# Side-chain changes in a minibinder against a Myxococcota RNA polymerase

The target was an RNA polymerase protein from Myxococcota, possibly a single domain of it. Its site was mostly helical, with an aromatic and aliphatic patch bordered by polar and charged side chains. All structures and binding outcomes described here were computed, and none was measured.

Target sequence: MGISEDARSIEHELAALHPASFGWALACSGRDADVAEEVLQDVYFKVLDGRARFDRRSSLKTWLFGVIRMTAREHRRWSVLRVLRGGRADAEPSETIADGGRAPDSEAAARQRAEHIARALSRLAERQREVLHLVFYEDLSIAEAAEVMGVALGTARQHYERGKHALAALILEQGANG

Starting binder, 69 residues: MTDKELIISRMAALEAVKDGEDVTIEELEEMVRQTKEAAKTAAILERFLMNLAIHRLEGAIRKAKRAQQ

Folding the sequences together gives this model.
Amino acid sequence: MGISEDARSIEHELAALHPASFGWALACSGRDADVAEEVLQDVYFKVLDGRARFDRRSSLKTWLFGVIRMTAREHRRWSVLRVLRGGRADAEPSETIADGGRAPDSEAAARQRAEHIARALSRLAERQREVLHLVFYEDLSIAEAAEVMGVALGTARQHYERGKHALAALILEQGANG
Amino acid sequence: MTDKELIISRMAALEAVKDGEDVTIEELEEMVRQTKEAAKTAAILERFLMNLAIHRLEGAIRKAKRAQQ
Repeated sequence: MGISEDARSIEHELAALHPASFGWALACSGRDADVAEEVLQDVYFKVLDGRARFDRRSSLKTWLFGVIRMTAREHRRWSVLRVLRGGRADAEPSETIADGGRAPDSEAAARQRAEHIARALSRLAERQREVLHLVFYEDLSIAEAAEVMGVALGTARQHYERGKHALAALILEQGANG
Repeated sequence: MTDKELIISRMAALEAVKDGEDVTIEELEEMVRQTKEAAKTAAILERFLMNLAIHRLEGAIRKAKRAQQ
């Protein structure tokens, strides 16, 4: 009688985490929305199928983000193997993310600032971008980010510090060009 | 067919399309229709999986229609 209650509770929490999980899957998938959706479908199915089981040694979010990252990396490796075998290559997305439409002046300025930050983040090394996303956007500690990334705490701290300096330099460069 | 089996079927179809296997637009459209109907009564996680599959199938249909032009 109570066995399925625990599974139902996790299902509700997964649904609540979905917007954050999609943002992280995008970050892990080179901002390719099609790939991010595929990765998330695989992750949620692993949970449904019992192949990914939350062991409560960390928060659900930290655990889930680890599964997302691992699945995204598996997906990337698999697409490389398809190219090497002469299969149809996943062409890099040629579809630029279209802006959603016209916005009032104040909203247009905010969108423009968000796009500048996203471009600066995209210029960082992968692990620098990952640790900054996890700490700043997802409010994880550096230790939790290390756990998601599968690296030692010192390694995550190094990526964090170098990523902060690189991002600050890129923001100053953009402001000087004004 | 259970909701889980339906989800497996749709993931397999998406994989077949990626591999260049012969899945017709009409087959994909029927899968979308059936999956939308099932999603109306699915539990939360199954509904998320079905909605993701629907979105990906609709993308595959659009790509296939463009390729015919």

The binder met the target through helices 1 and 3. Mutations always refer to the binder, and each variant was built on and compared with the reference, meaning the best design up to that point.

## Helix 1 and the central patch

Computed for K18W: weaker binding to the target. Binder K18, late in helix 1, had formed a salt bridge with target E38 while lying against the like-charged R82. The variant could not be placed reliably, so poor accommodation of a bulky ring at this charged edge was only a possible explanation. The starting design remained the reference.

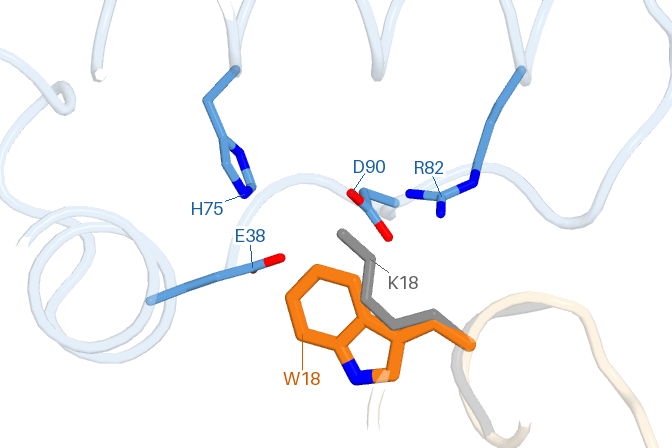
K18W overlaid on the earlier pose, with the old side chain gray, the new one orange, and target E38, H75, R82 and D90 blue. Dashes in these pictures mark polar contacts in a single prediction; some don't hold up in repeat predictions, and the text doesn't count them.

In the modelled complex, the E15V/L49T variant bound less favorably than the reference. Binder E15 had paired with target R82 near the like-charged E38, while binder L49, on helix 3, had rested against target Q41, Y44, F45 and L48. No dependable pose emerged, and the pair was dropped. Threonine may have been too small and polar for that patch, but the two effects could not be separated.

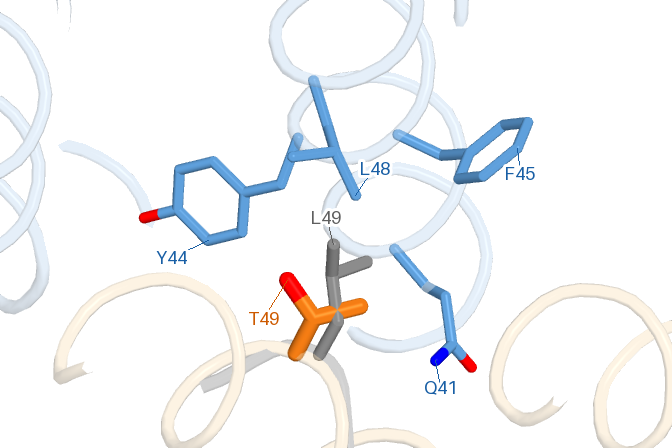
L49T overlaid on the earlier pose, beside target Q41, Y44, F45 and L48.

With E15K and L49I made together, binding was predicted to be far better. Binder K15 held no stable contact, giving up both the bridge to target R82 and the unfavorable approach to E38. Binder I49 kept the backbone hydrogen bond to target Q41, with packing narrowed to Y44 and L48, and binder L45 gained contact with target V47. Less repulsion or a better hydrophobic fit could have contributed, though neither mutation was tested alone. This variant became the reference.

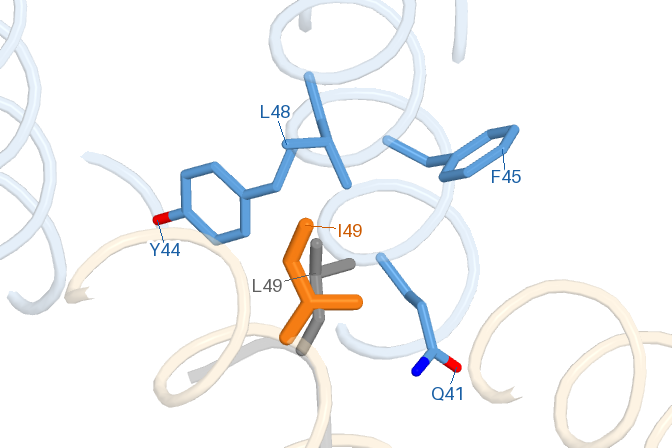
L49I with target Q41, Y44, F45 and L48.

Given M11V, the model expected diminished binding. Binder M11 had stretched from helix 1 across target Q41, D42 and F45, whereas valine reached only Q41. The short, branched side chain apparently could not cover the same surface, and M11 was retained.

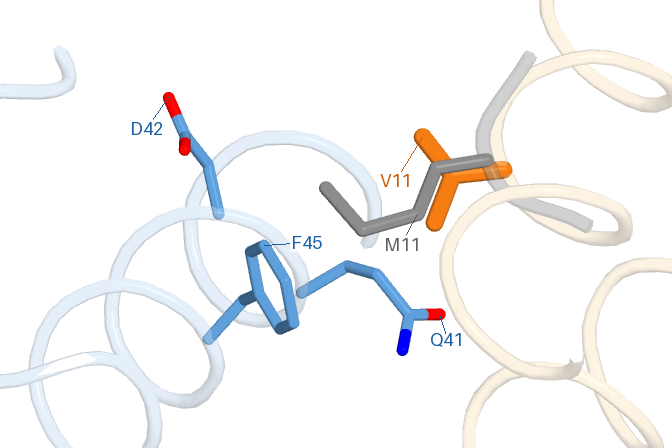
M11V with target Q41, D42 and F45.

Our calculations indicated that I8L with A53Q favored complex formation. Binder L8 lay against target F45, as isoleucine had. On helix 3, A53 had only grazed target Q41, while the longer glutamine packed against it and formed a hydrogen bond. The added reach may have outweighed the losses: binder M11 left target D42, binder I49 lost its backbone bond to target Q41, and binder K63 lost its bridge to target D34. Both mutations were carried forward.

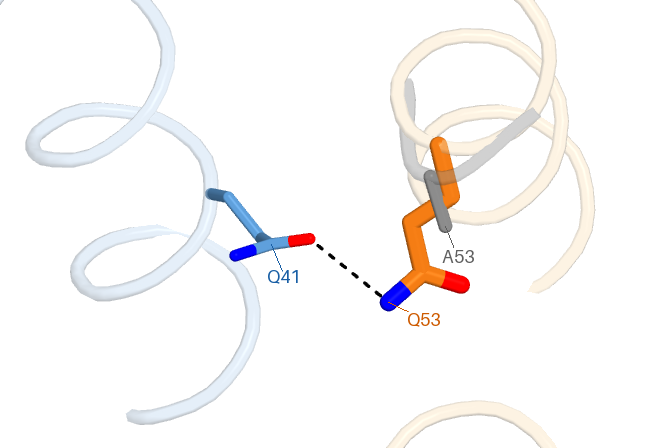
A53Q with target Q41.

Computed for the reversion L8I: essentially unaltered binding. Either isomer packed against target F45, which pointed to A53Q as the source of the preceding gain. The reference kept L8.

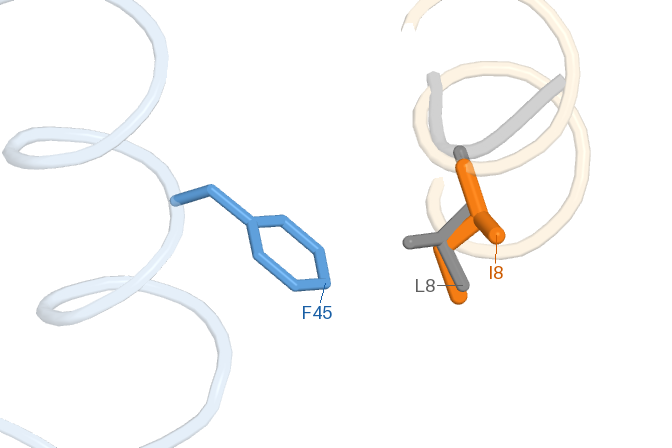
L8I with target F45.

## Helix 3 along the target helices

In the modelled complex, the F48M variant bound more favorably than the reference. Binder F48 had contacted target A15, H18 and Y44, and methionine exchanged H18 for L14. Nearby, binder L45 traded packing against target E11 for a backbone hydrogen bond to it, binder E46 gained a salt bridge to target R8, and binder I49 reached target F45. A flexible hydrophobic chain plausibly let helix 3 settle better than the rigid ring had. This variant became the reference.

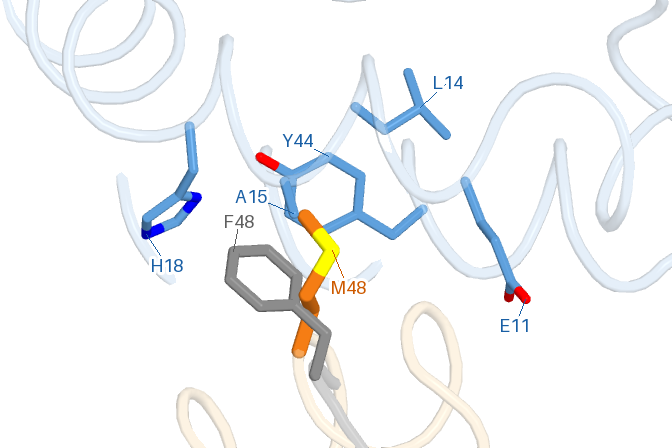
F48M with target E11, L14, A15, H18 and Y44.

With S9E and Q53L, binding was predicted to be comparable. Binder position 9, on helix 1, had no lasting target contact before or after. Binder L53 lost the hydrogen bond to target Q41 but still packed against it, suggesting that filling this space mattered more than the polar bond. Neither mutation was kept.

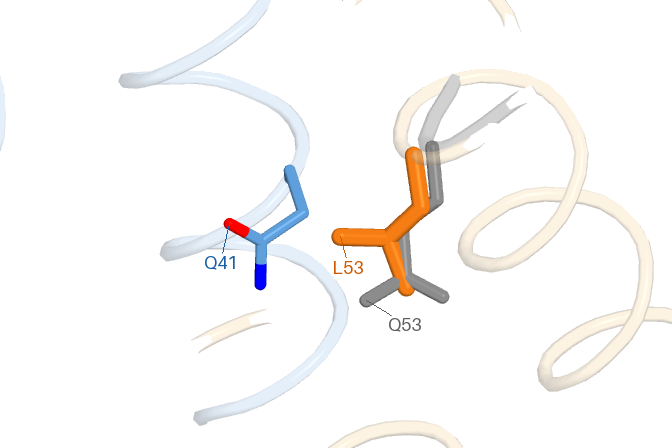
Q53L, from the S9E/Q53L variant, with target Q41.

Given S9A and Q53L, the model expected binding to stay about the same. Binder A9 also made no stable contact, and L53 again leaned on target Q41. The similar result with a different residue at position 9 supported leucine as a substitute for glutamine. The reference was unchanged.

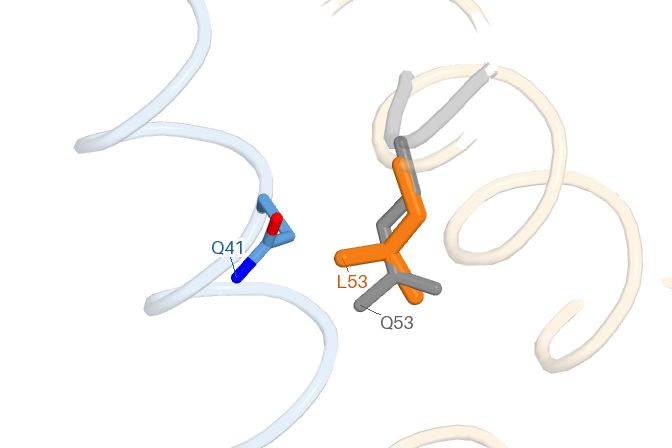
Q53L, from the S9A/Q53L variant, with target Q41.

## The ends of helix 1 and their surroundings

Our calculations indicated that K4N with E46K was roughly neutral toward complex formation. Binder K4 had packed against target F45 and D49 and formed a salt bridge with the latter, whereas asparagine only brushed target L48. Binder K46 still touched L48 but shed both the bridge to target R8 and the repulsion from E11. Elsewhere, binder K18 gained a hydrogen bond to target H75, and binder L45 regained packing against target E11. Gains and losses may have cancelled, and the pair was not adopted.

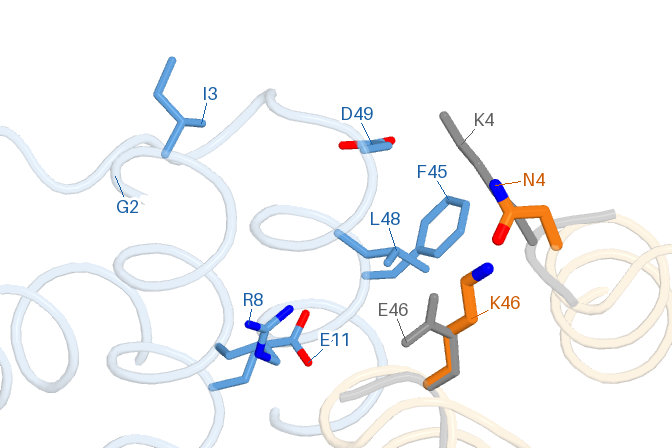
K4N and E46K with target G2, I3, R8, E11, F45, L48 and D49.

Computed for I7T: much weaker binding. Threonine still touched target F45, but offered the ring less hydrocarbon and brought a hydroxyl beside it, the likely cause of the penalty. Binder M11 also lost contact with target Q41, and binder E46 no longer approached target R8 or E11, although binder L45 regained packing against E11. The reference kept I7.

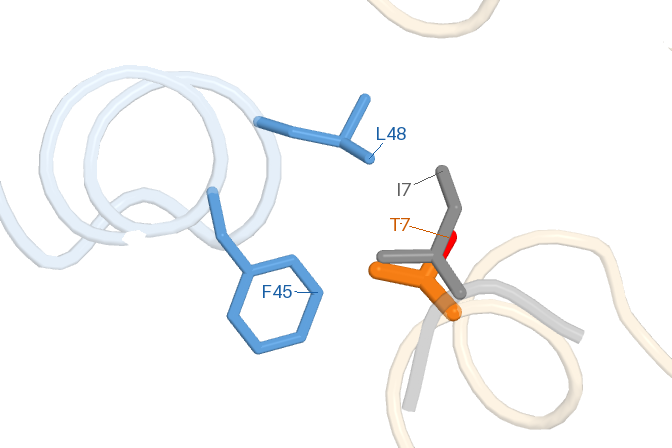
I7T with target F45 and L48.

In the modelled complex, the G20W variant bound far less favorably than the reference and was set aside. Neither residue at this binder loop position held a target contact, so direct interactions did not explain the result. Binder K4 lost target F45 and D49, while binder K15, L45 and I49 gained interactions with target D42, E11 and Q41, respectively. Glycine allows backbone shapes that tryptophan disfavors, so the mutation may have strained the loop and shifted helix 1.

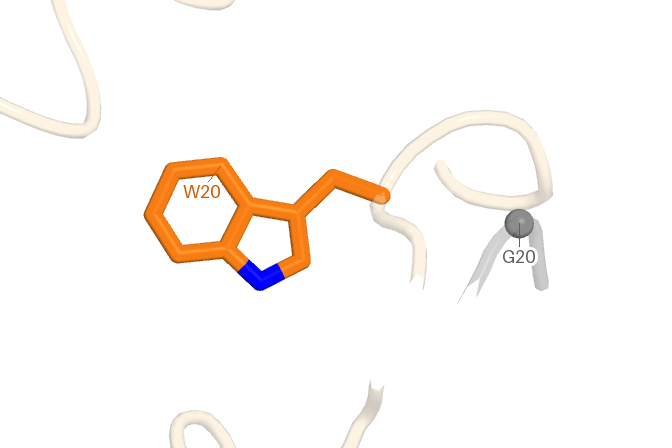
G20W with the old binder overlaid on the new pose and no target residue near enough to draw.

With I7E and K63L, binding was predicted to be far poorer. Binder E7 placed a charge against target F45, and binder K4 again lost F45 and D49, while binder L45 regained packing against target E11. Binder position 63 had no stable contact in either form. The resemblance to I7T made I7E the likelier cause, though it was not isolated. Both mutations were discarded.

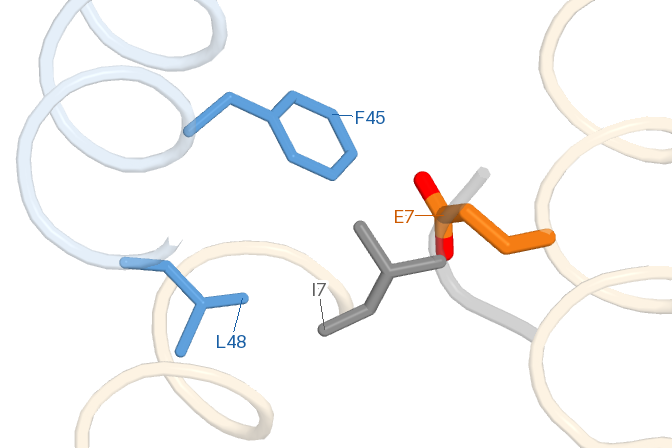
I7E with target F45 and L48.

## The polar rim

Given K18G and H55Y, the model expected little change in binding. Glycine removed the bridge to target E38 along with the repulsion from R82. Tyrosine, on helix 3, still packed against target E37 but lacked histidine's hydrogen bond. This suggested that the earlier K18W penalty owed more to tryptophan than to a missing salt bridge. The reference stood.

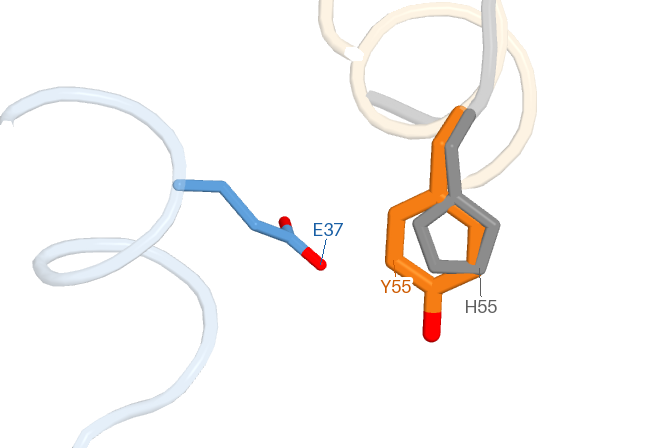
H55Y with target E37.

Our calculations indicated that I44N was about neutral toward complex formation. Binder I44, on helix 3, had packed against target E11 and H12. Asparagine kept the E11 packing and added a backbone hydrogen bond to E11 and a hydrogen bond to H12. Polar bonding seemed to substitute for nonpolar contact here, and I44 was retained.

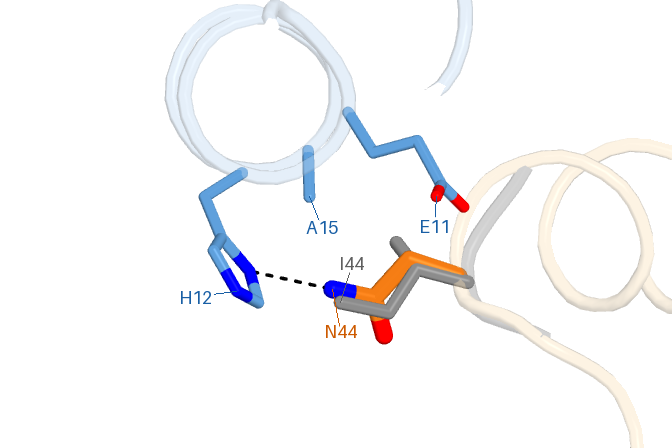
I44N with target E11, H12 and A15.

## The whole interface

The best design carried I8L, E15K, F48M, L49I and A53Q. It was predicted to bind far better than the start, with a confidently modelled interface.

Final sequence: MTDKELILSRMAALKAVKDGEDVTIEELEEMVRQTKEAAKTAAILERMIMNLQIHRLEGAIRKAKRAQQ

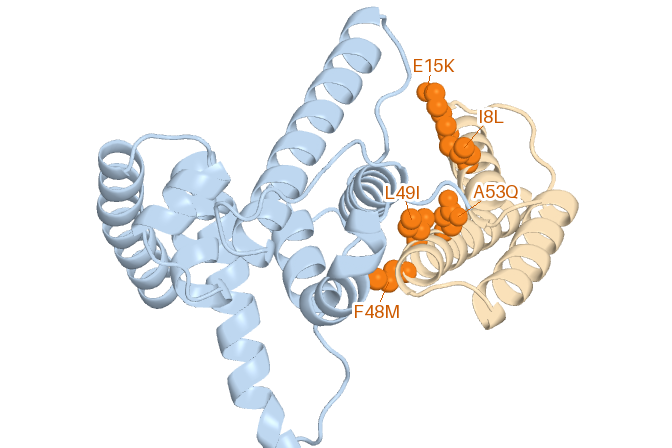
The final complex, with the target pale blue, the binder pale orange and side chains that differ from the start as orange spheres.

The predictions favored hydrophobic coverage of target Y44, F45 and L48. On binder helix 1, that meant isoleucine at 7, leucine or isoleucine at 8, and a long methionine at 11. On helix 3, it meant flexible methionine at 48 among aliphatic L45, I49 and L52, with glutamine or leucine at 53 to reach target Q41. Binder I49 was favored together with K15, so their separate contributions remained unknown. Binder L45, L52 and R56 sat in the interface but were never varied.

Binder rim positions 4, 18, 44, 46 and 55 accepted some substitutions, mostly tested in pairs, so their individual contacts appeared less important. The predictions argued against polar or charged residues at 7, a short side chain at 11, tryptophan at 18 or in place of loop G20, and the combination of V15 with T49.